Substitutions in an antibody Fv modelled against a DUF2958 domain-containing protein

A loop tryptophan stands out in this site on the target, a DUF2958 domain-containing protein. The site also holds a strand tyrosine, a short helix and three consecutive glutamates. All structures and binding changes below are computed, not measured. Numbering is sequential along each chain.

Target: MQLITDEIRRQLPPLYTTENTSDPVAWVKYFTPDSSWTWYAAEFDGQDTFFGLVQGLEEELGYFSLAELQQARGPSGLPIERDLHFQPTPLSQLRQRIRT

Starting Fv: VH: EVQLQESGPSLVKPSQTLSLTCSVTGDSIRRQYWSWIRKFPGNKLEYMGYISYDGSSTYHPSLKSRISITRDTSKNQYYLQLNSVTTEDTATYYCASGLMRVWGAGTTVTVSS VL: DIVLTQSPATLSVTPGDSVSLSCRASQSVDFFLHWYQQKSHESPRLLIKYASARLSGIPSRFSGSGSGTDFTLSINSVETEDFGMYFCQQSGASPRTFGGGTKLEIK

A model of the two together, with the target as the first chain:
């Protein structure tokens, strides 16, 4: 499965675009089909580096790599996938899903 | 390119507070979470804790009673305070980005009378 | 706390040898196991994330494998620049913990 497409490249703004935005929009969701980790991308440098929200053990905001996601394999050997049904969503709405 | 640099005293007396600064360049401190790690003599590494993007902090349980991690977004710096130090707190202290992709050069702190 | 046990503690090799470094977790950490290199007088350098994902700029002779509790860092054809300390680190459970390290040294 392609993690990045021409449409996604057009939708994702460059790095630092949302630096002064109070509630950035996530355009893409990546997830582990055989584990519980999720990556939401809000910015992309066009090559490798995303900025966004990482949800796993704890919720983290920061940078993550396309190449690293493409290489990662979960405990059953499954690759990371892109959620094809994900709609652009403000990060504030995604953060609330982890806080029970 | 994100860069981190630790600064602070190299010698602290027992029972005093160890205070270190991490200066961050190349990114806003508000965009990530930021960690403190230390390396003891004998090459043992300990993850001490982090400050999150919203300014809240999380600490290793063994340190929780005497550690504080804070930040100053206007200076683009974050800080470590470790109270009531003993000689067992002698270590090289590192600041690092949240996923520990980028580390500072480290600063060695000796706790001695 | 999850204990990461690295073995061997020291590995003496000649450049050109291929080696494997072990990291075993006291409980499952899923695939959230990461490998660092630290040379003398330097800060740690992240090599492998998520057990098997090599960072940009890390030579292809480095590879990682494993999941759950048993993980391996492999170096195919060790070069002189590879000597130093290697640490594993887990982020599958709180608090995050490191292994005790493996020293890779010249024979």
């Amino acid at each position: 499965m392609q993690l990045i497409t021409d449409e996604i490249r057009r939708q994702l703004p460059p790095l630092y675009t949302t630096e002064n935005t109070s509630d950035p929009v996530a355009w893409v969701k990546y997830f582990t089909p055989d584990s519980s980790w999720t990556w939401y991308a809000a910015e992309f440098d066009g090559q490798d580096t995303f900025f966004g929200l990482v949800q796993g053990l704890e919720e983290e905001l920061g940078y993550f790599s396309l190449a690293e996601l493409q290489q990662a394999r979960g405990p059953s050997g499954l690759p990371i996938e892109r959620d094809l049904h994900f709609q652009p969503t403000p990060l504030s709405q995604l953060r609330q899903r982890i806080r029970t | 390119e994100v860069q981190l640099q630790e600064s602070g005293p190299s010698l602290v007396k027992p029972s005093q507070t160890l205070s270190l600064t991490c200066s961050v360049t190349g990114d806003s401190i508000r965009r990530q979470y930021w960690s403190w790690i230390r390396k003891f003599p004998g090459n043992k590494l300990e993850y001490m804790g982090y400050i999150s993007y919203d300014g809240s902090s999380t600490y290793h349980p063994s340190l929780k009673s005497r550690i504080s991690i804070t930040r100053d977004t206007s200076k683009n710096q974050y800080y470590l305070q470790l109270n009531s130090v003993t000689t067992e707190d002698t270590a090289t202290y590192y600041c690092a980005s949240g996923l520990m992709r980028v580390w500072g050069a480290g600063t060695t702190v000796t706790v001695s009378s | 706390d999850i204990v990461l046990t690295q073995s061997p503690a020291t590995l003496s090799v000649t450049p050109g040898d291929s080696v494997s470094l072990s990291c075993r977790a006291s409980q499952s950490v899923d695939f959230f196991l990461h490998w660092y290199q630290q040379k003398s007088h330097e800060s740690p350098r992240l090599l492998i994330k998520y057990a098997s994902a090599r960072l940009s700029g890390i030579p292809s002779r480095f590879s990682g494998s494993g999941s759950g509790t048993d993980f391996t860092l492999s170096i195919n054809s060790v070069e002189t620049e590879d000597f130093g300390m290697y640490f594993c680190q887990q982020s599958g459970a709180s608090p995050r913990t490191f292994g005790g390290g493996t020293k890779l040294e010249i024979k």

The first design makes heavy Gly98Ser in CDR-H3, where glycine has no steady target contact. Predicted binding is essentially unchanged, so the starting Fv remains the running best. Serine only grazes target Glu60 and Leu61.

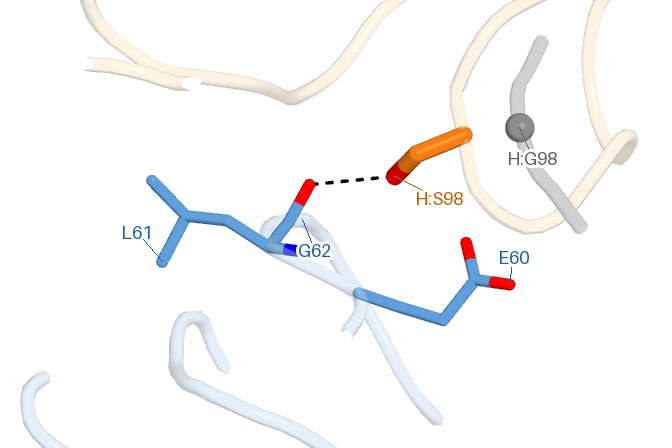
Heavy Gly98Ser near target Glu60, Leu61 and Gly62, with the old side chain gray, the new one orange and target residues blue. Dashes in these pictures mark polar contacts in a single prediction; the text goes by what most predictions agree on, which may be fewer bonds.

Next door, heavy Leu99Phe replaces a leucine that brushes target Glu60 and Tyr63. This is a better predicted binder and becomes the running best. The ring rests on target Val54 and Gly62, probably filling space over the strand that glycine leaves open.

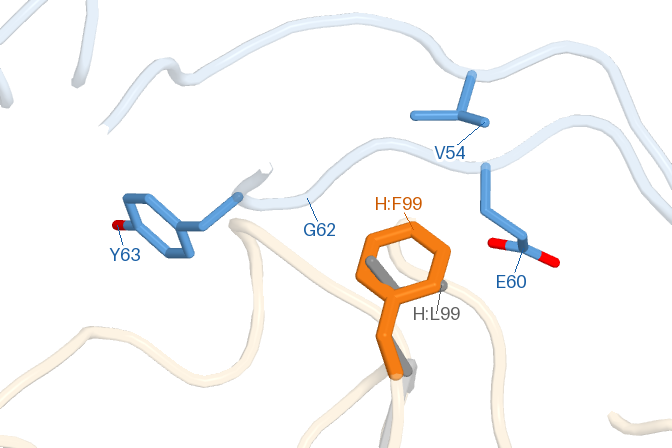
Heavy Leu99Phe with target Val54, Glu60, Gly62 and Tyr63.

Heavy Asp27Ser shortens a CDR-H1 residue that lies against target Tyr63 and hydrogen-bonds to it. The substitution is predicted to diminish binding and is dropped. Serine hardly reaches the tyrosine, and the lost bond is a likely cause.

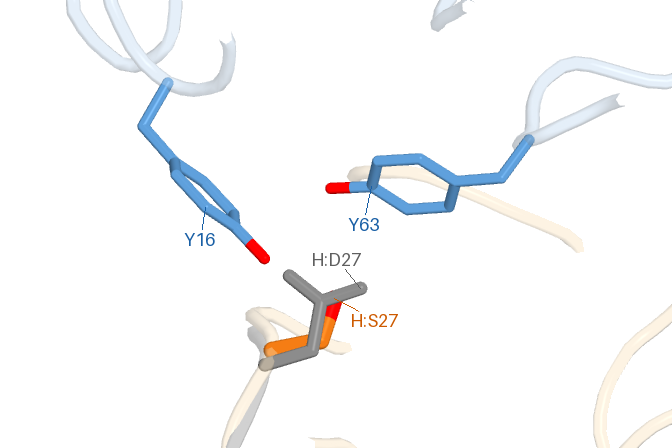
Heavy Asp27Ser with target Tyr16 and Tyr63.

In CDR-H2, heavy Ser56Thr alters a hydrogen-bond partner of target Arg97. Predicted binding holds level, and serine stays. Threonine, which also carries a hydroxyl, makes the same bond.

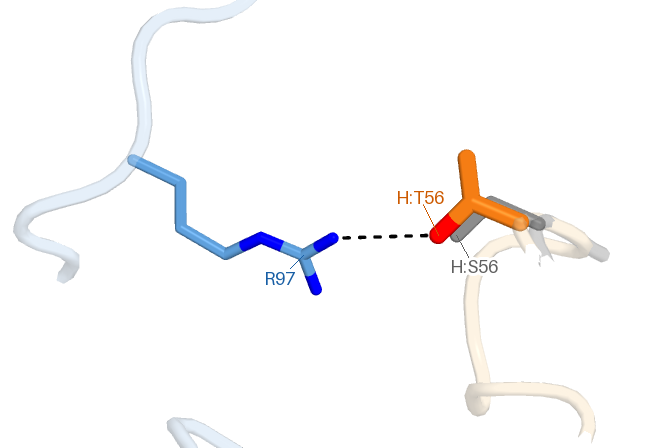
Heavy Ser56Thr with target Arg97.

Light Phe31Gln and Phe32Lys come together in CDR-L1. The first ring covers target Thr32 and Ala72 through Pro75, and the second meets target Trp37. The pair is expected to hurt and is not kept. Glutamine retains only target Arg73 and Gly74, while lysine touches Trp37 and hydrogen-bonds to Ser35. Lost nonpolar surface may matter, but neither substitution is tested alone.

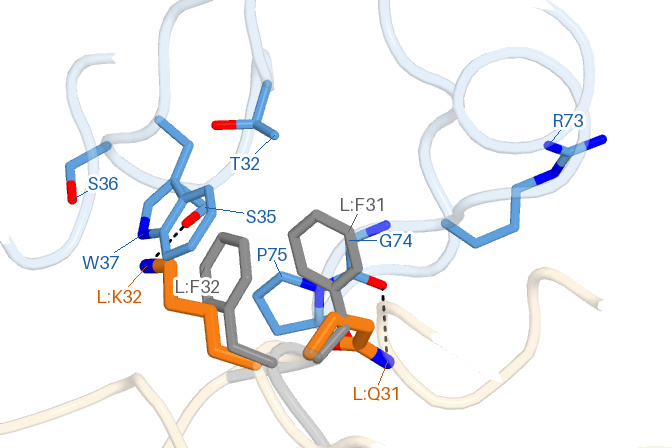
Light Phe31Gln and Phe32Lys with target Thr32, Ser35, Trp37 and Arg73 to Pro75.

Another design combines heavy Tyr33Asn, at a CDR-H1 residue resting on target Glu60, with light Phe31Leu, at the ring covering the target loop around Gly74. Together they are predicted to boost binding, and both enter the running best. Asparagine keeps the Glu60 contact, and its backbone now hydrogen-bonds to that of target Leu61. Leucine reaches only target Arg73 and Gly74. The smaller heavy residue may let the backbones approach, though this design cannot divide the credit.

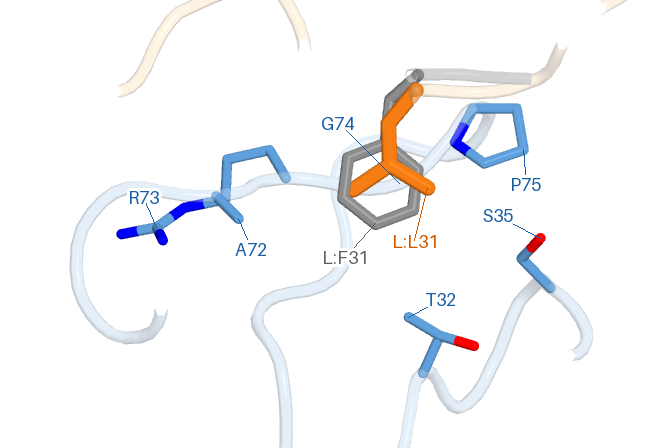
Light Phe31Leu with target Thr32, Ser35 and Ala72 to Pro75.

Heavy Gln32Val is then paired with light Arg96Phe. The glutamine touches target Tyr63, while the CDR-L3 arginine lies on target Leu57 and forms a salt bridge with Glu60. The result is a much poorer predicted binder, and both are discarded. Valine contacts target Leu61 through Tyr63, and phenylalanine sits against Glu58. Losing a positive charge beside the glutamates is plausibly costly, but valine may contribute too.

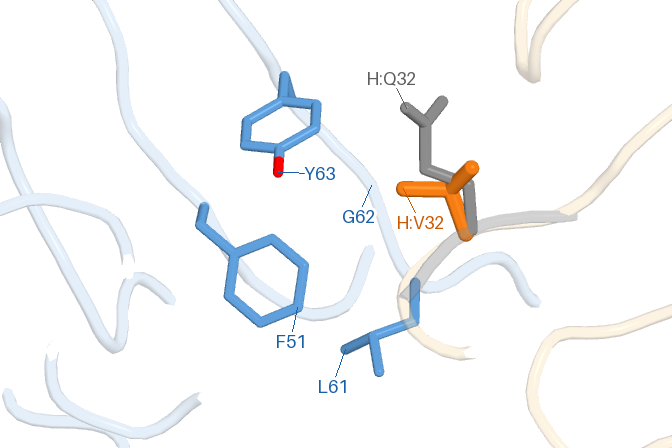
Heavy Gln32Val with target Phe51, Leu61, Gly62 and Tyr63.

Heavy Tyr53Phe removes the hydroxyl from a CDR-H2 residue that contacts target Glu60, Leu61 and Arg95 and hydrogen-bonds to the last. Predicted binding barely moves, so tyrosine remains. Phenylalanine loses the bond but keeps those neighbors and adds target Leu53, suggesting that the ring matters more than its hydroxyl.

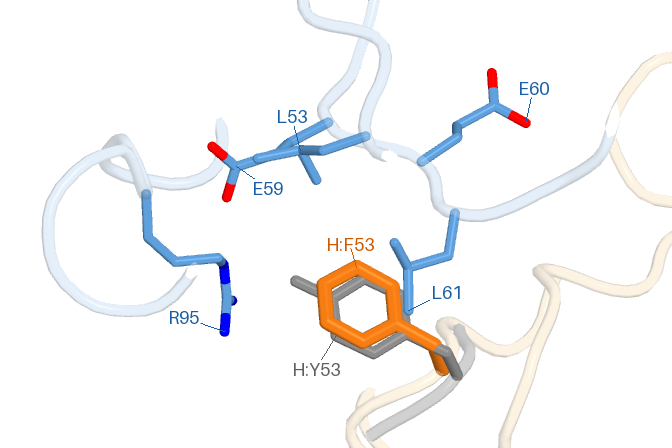
Heavy Tyr53Phe with target Leu53, Glu59 to Leu61 and Arg95.

Light Asp30His changes a CDR-L1 residue that hydrogen-bonds to target Ser35 and touches Pro75. It is expected neither to help nor to hurt, and is set aside. Histidine preserves both interactions, so a negative charge seems unnecessary here.

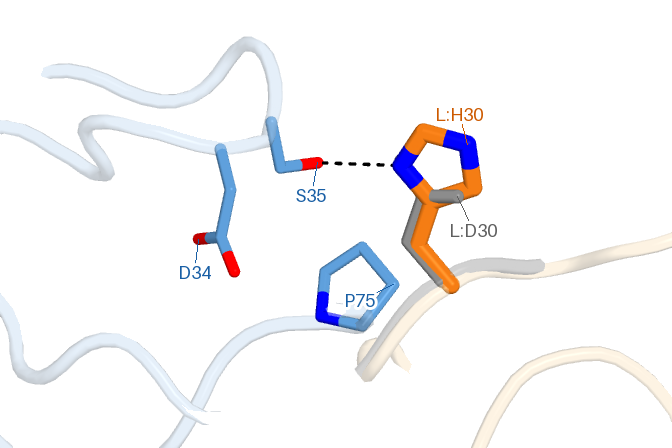
Light Asp30His with target Asp34, Ser35 and Pro75.

In CDR-L2, light Arg54Ser replaces a residue whose backbone hydrogen-bonds to target Gln71. The prediction is about the same, and arginine is retained. The bond survives, as befits one that does not use the binder side chain.

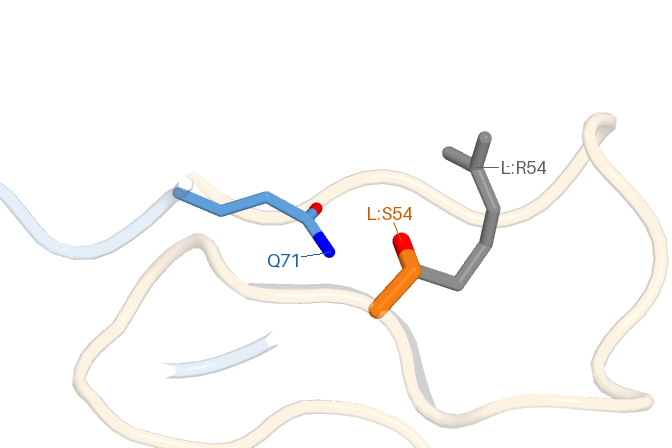
Light Arg54Ser with target Gln71.

Light Ser91Asp puts a charge on a CDR-L3 residue that adjoins target Trp37. This design is a better predicted binder and takes over as the running best. Aspartate still touches Trp37, and light Tyr50 now does too. These contacts do not clearly explain the gain.

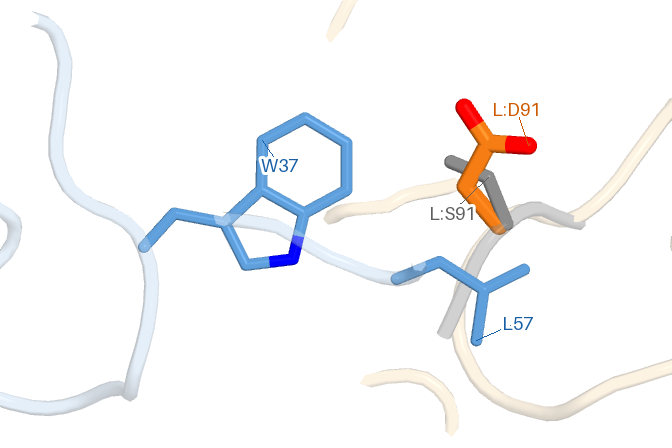
Light Ser91Asp with target Trp37 and Leu57.

Light Tyr50Arg exchanges a CDR-L2 ring that sits among target Trp37, Trp39, Glu68 and Ala72 and hydrogen-bonds to Trp39. It is predicted to diminish binding sharply and is rejected. Arginine makes only a salt bridge with target Glu68, apparently a poor trade for close contact with both tryptophans.

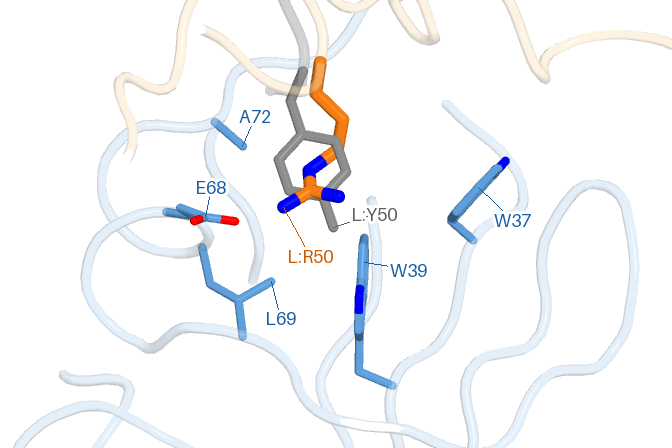
Light Tyr50Arg with target Trp37, Trp39, Glu68, Leu69 and Ala72.

Light Arg96Trp, made alone, revisits the arginine that touches target Leu57 and pairs with Glu60. It is expected to hurt, and arginine stays. Tryptophan lies against target Glu58 and Glu60 without offsetting their charge. Both aromatic replacements thus lose the salt bridge, which suggests that this acidic patch favors a cation.

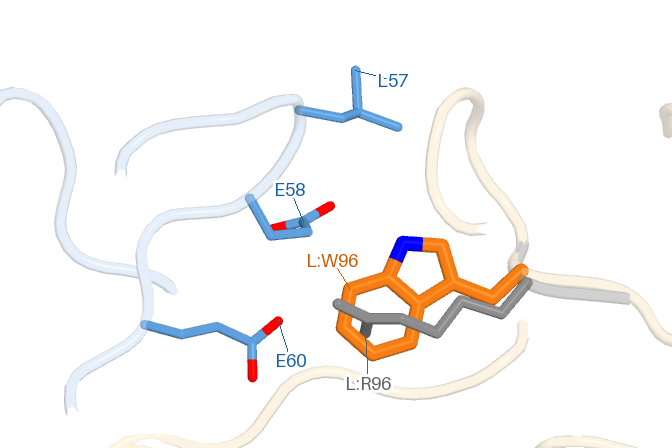
Light Arg96Trp with target Leu57, Glu58 and Glu60.

Heavy Arg31Leu accompanies light Ala93Thr. The CDR-H1 arginine contacts target Tyr16, Glu19 and Phe51, forms a salt bridge with Glu43 and hydrogen-bonds to Tyr63, while the CDR-L3 alanine skims target Leu57. The design is a poorer predicted binder and is not adopted. Leucine keeps only target Glu19 and Phe51, and threonine still skims Leu57. The arginine's lost polar bonds are the likelier cause, though the substitutions are not separated.

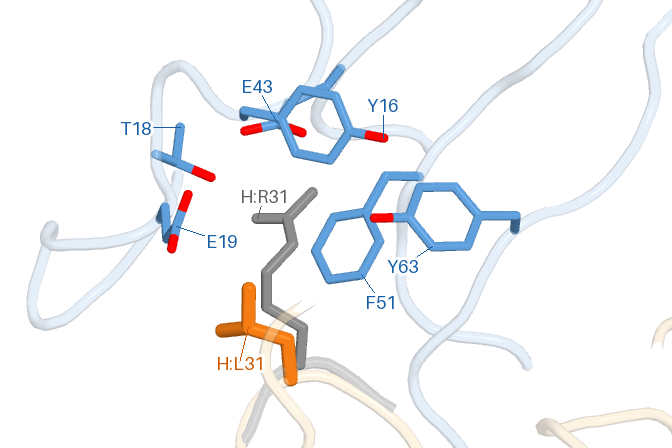
Heavy Arg31Leu with target Tyr16, Thr18, Glu19, Glu43, Phe51 and Tyr63.

Light Leu31Phe restores the original ring in place of a leucine touching target Arg73 and Gly74. Predicted binding shows no real change, and leucine stays. Phenylalanine regains target Thr32 and Pro75 to no evident benefit, which points to heavy Tyr33Asn as the source of the earlier joint gain.

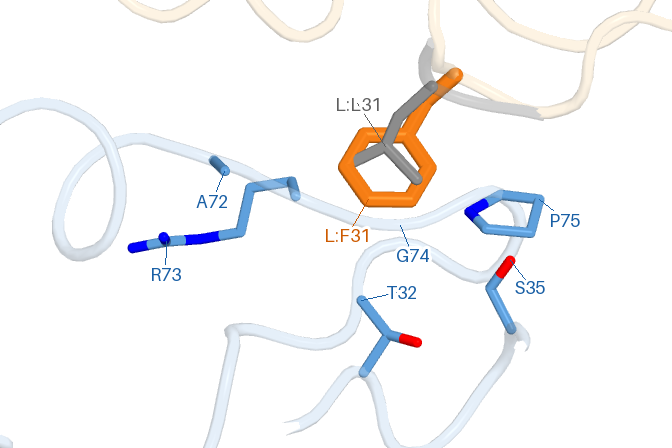
Light Leu31Phe with target Thr32, Ser35 and Ala72 to Pro75.

The best design overall carries heavy Tyr33Asn and Leu99Phe with light Phe31Leu and Ser91Asp. It is a far better predicted binder than the starting Fv, and its interface is modelled with confidence.

Final Fv: VH: EVQLQESGPSLVKPSQTLSLTCSVTGDSIRRQNWSWIRKFPGNKLEYMGYISYDGSSTYHPSLKSRISITRDTSKNQYYLQLNSVTTEDTATYYCASGFMRVWGAGTTVTVSS VL: DIVLTQSPATLSVTPGDSVSLSCRASQSVDLFLHWYQQKSHESPRLLIKYASARLSGIPSRFSGSGSGTDFTLSINSVETEDFGMYFCQQDGASPRTFGGGTKLEIK

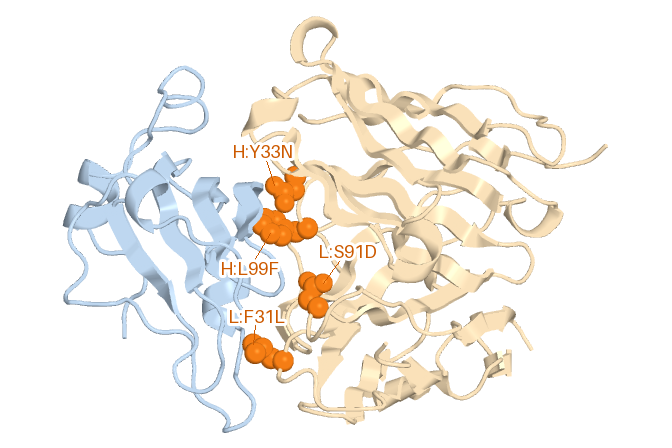
The final complex, with the target pale blue, the Fv pale orange and side chains that differ from the start as orange spheres.

Along the target strand from Glu60 to Tyr63, the predictions favor phenylalanine at heavy 99, aspartate at heavy 27 and probably asparagine at heavy 33. Around the target tryptophans, they favor tyrosine at light 50 and aspartate at light 91. Arginine is preferred at light 96, facing target Glu60, and probably at heavy 31, facing target Glu43. There is latitude at heavy 53, 56 and 98 and light 30 and 54, while light 31 accepts leucine or phenylalanine. The predictions disfavor uncharged replacements for those two arginines, shortening heavy 27 to serine, making light 31 and 32 polar together, and trading the light 50 ring for a salt bridge.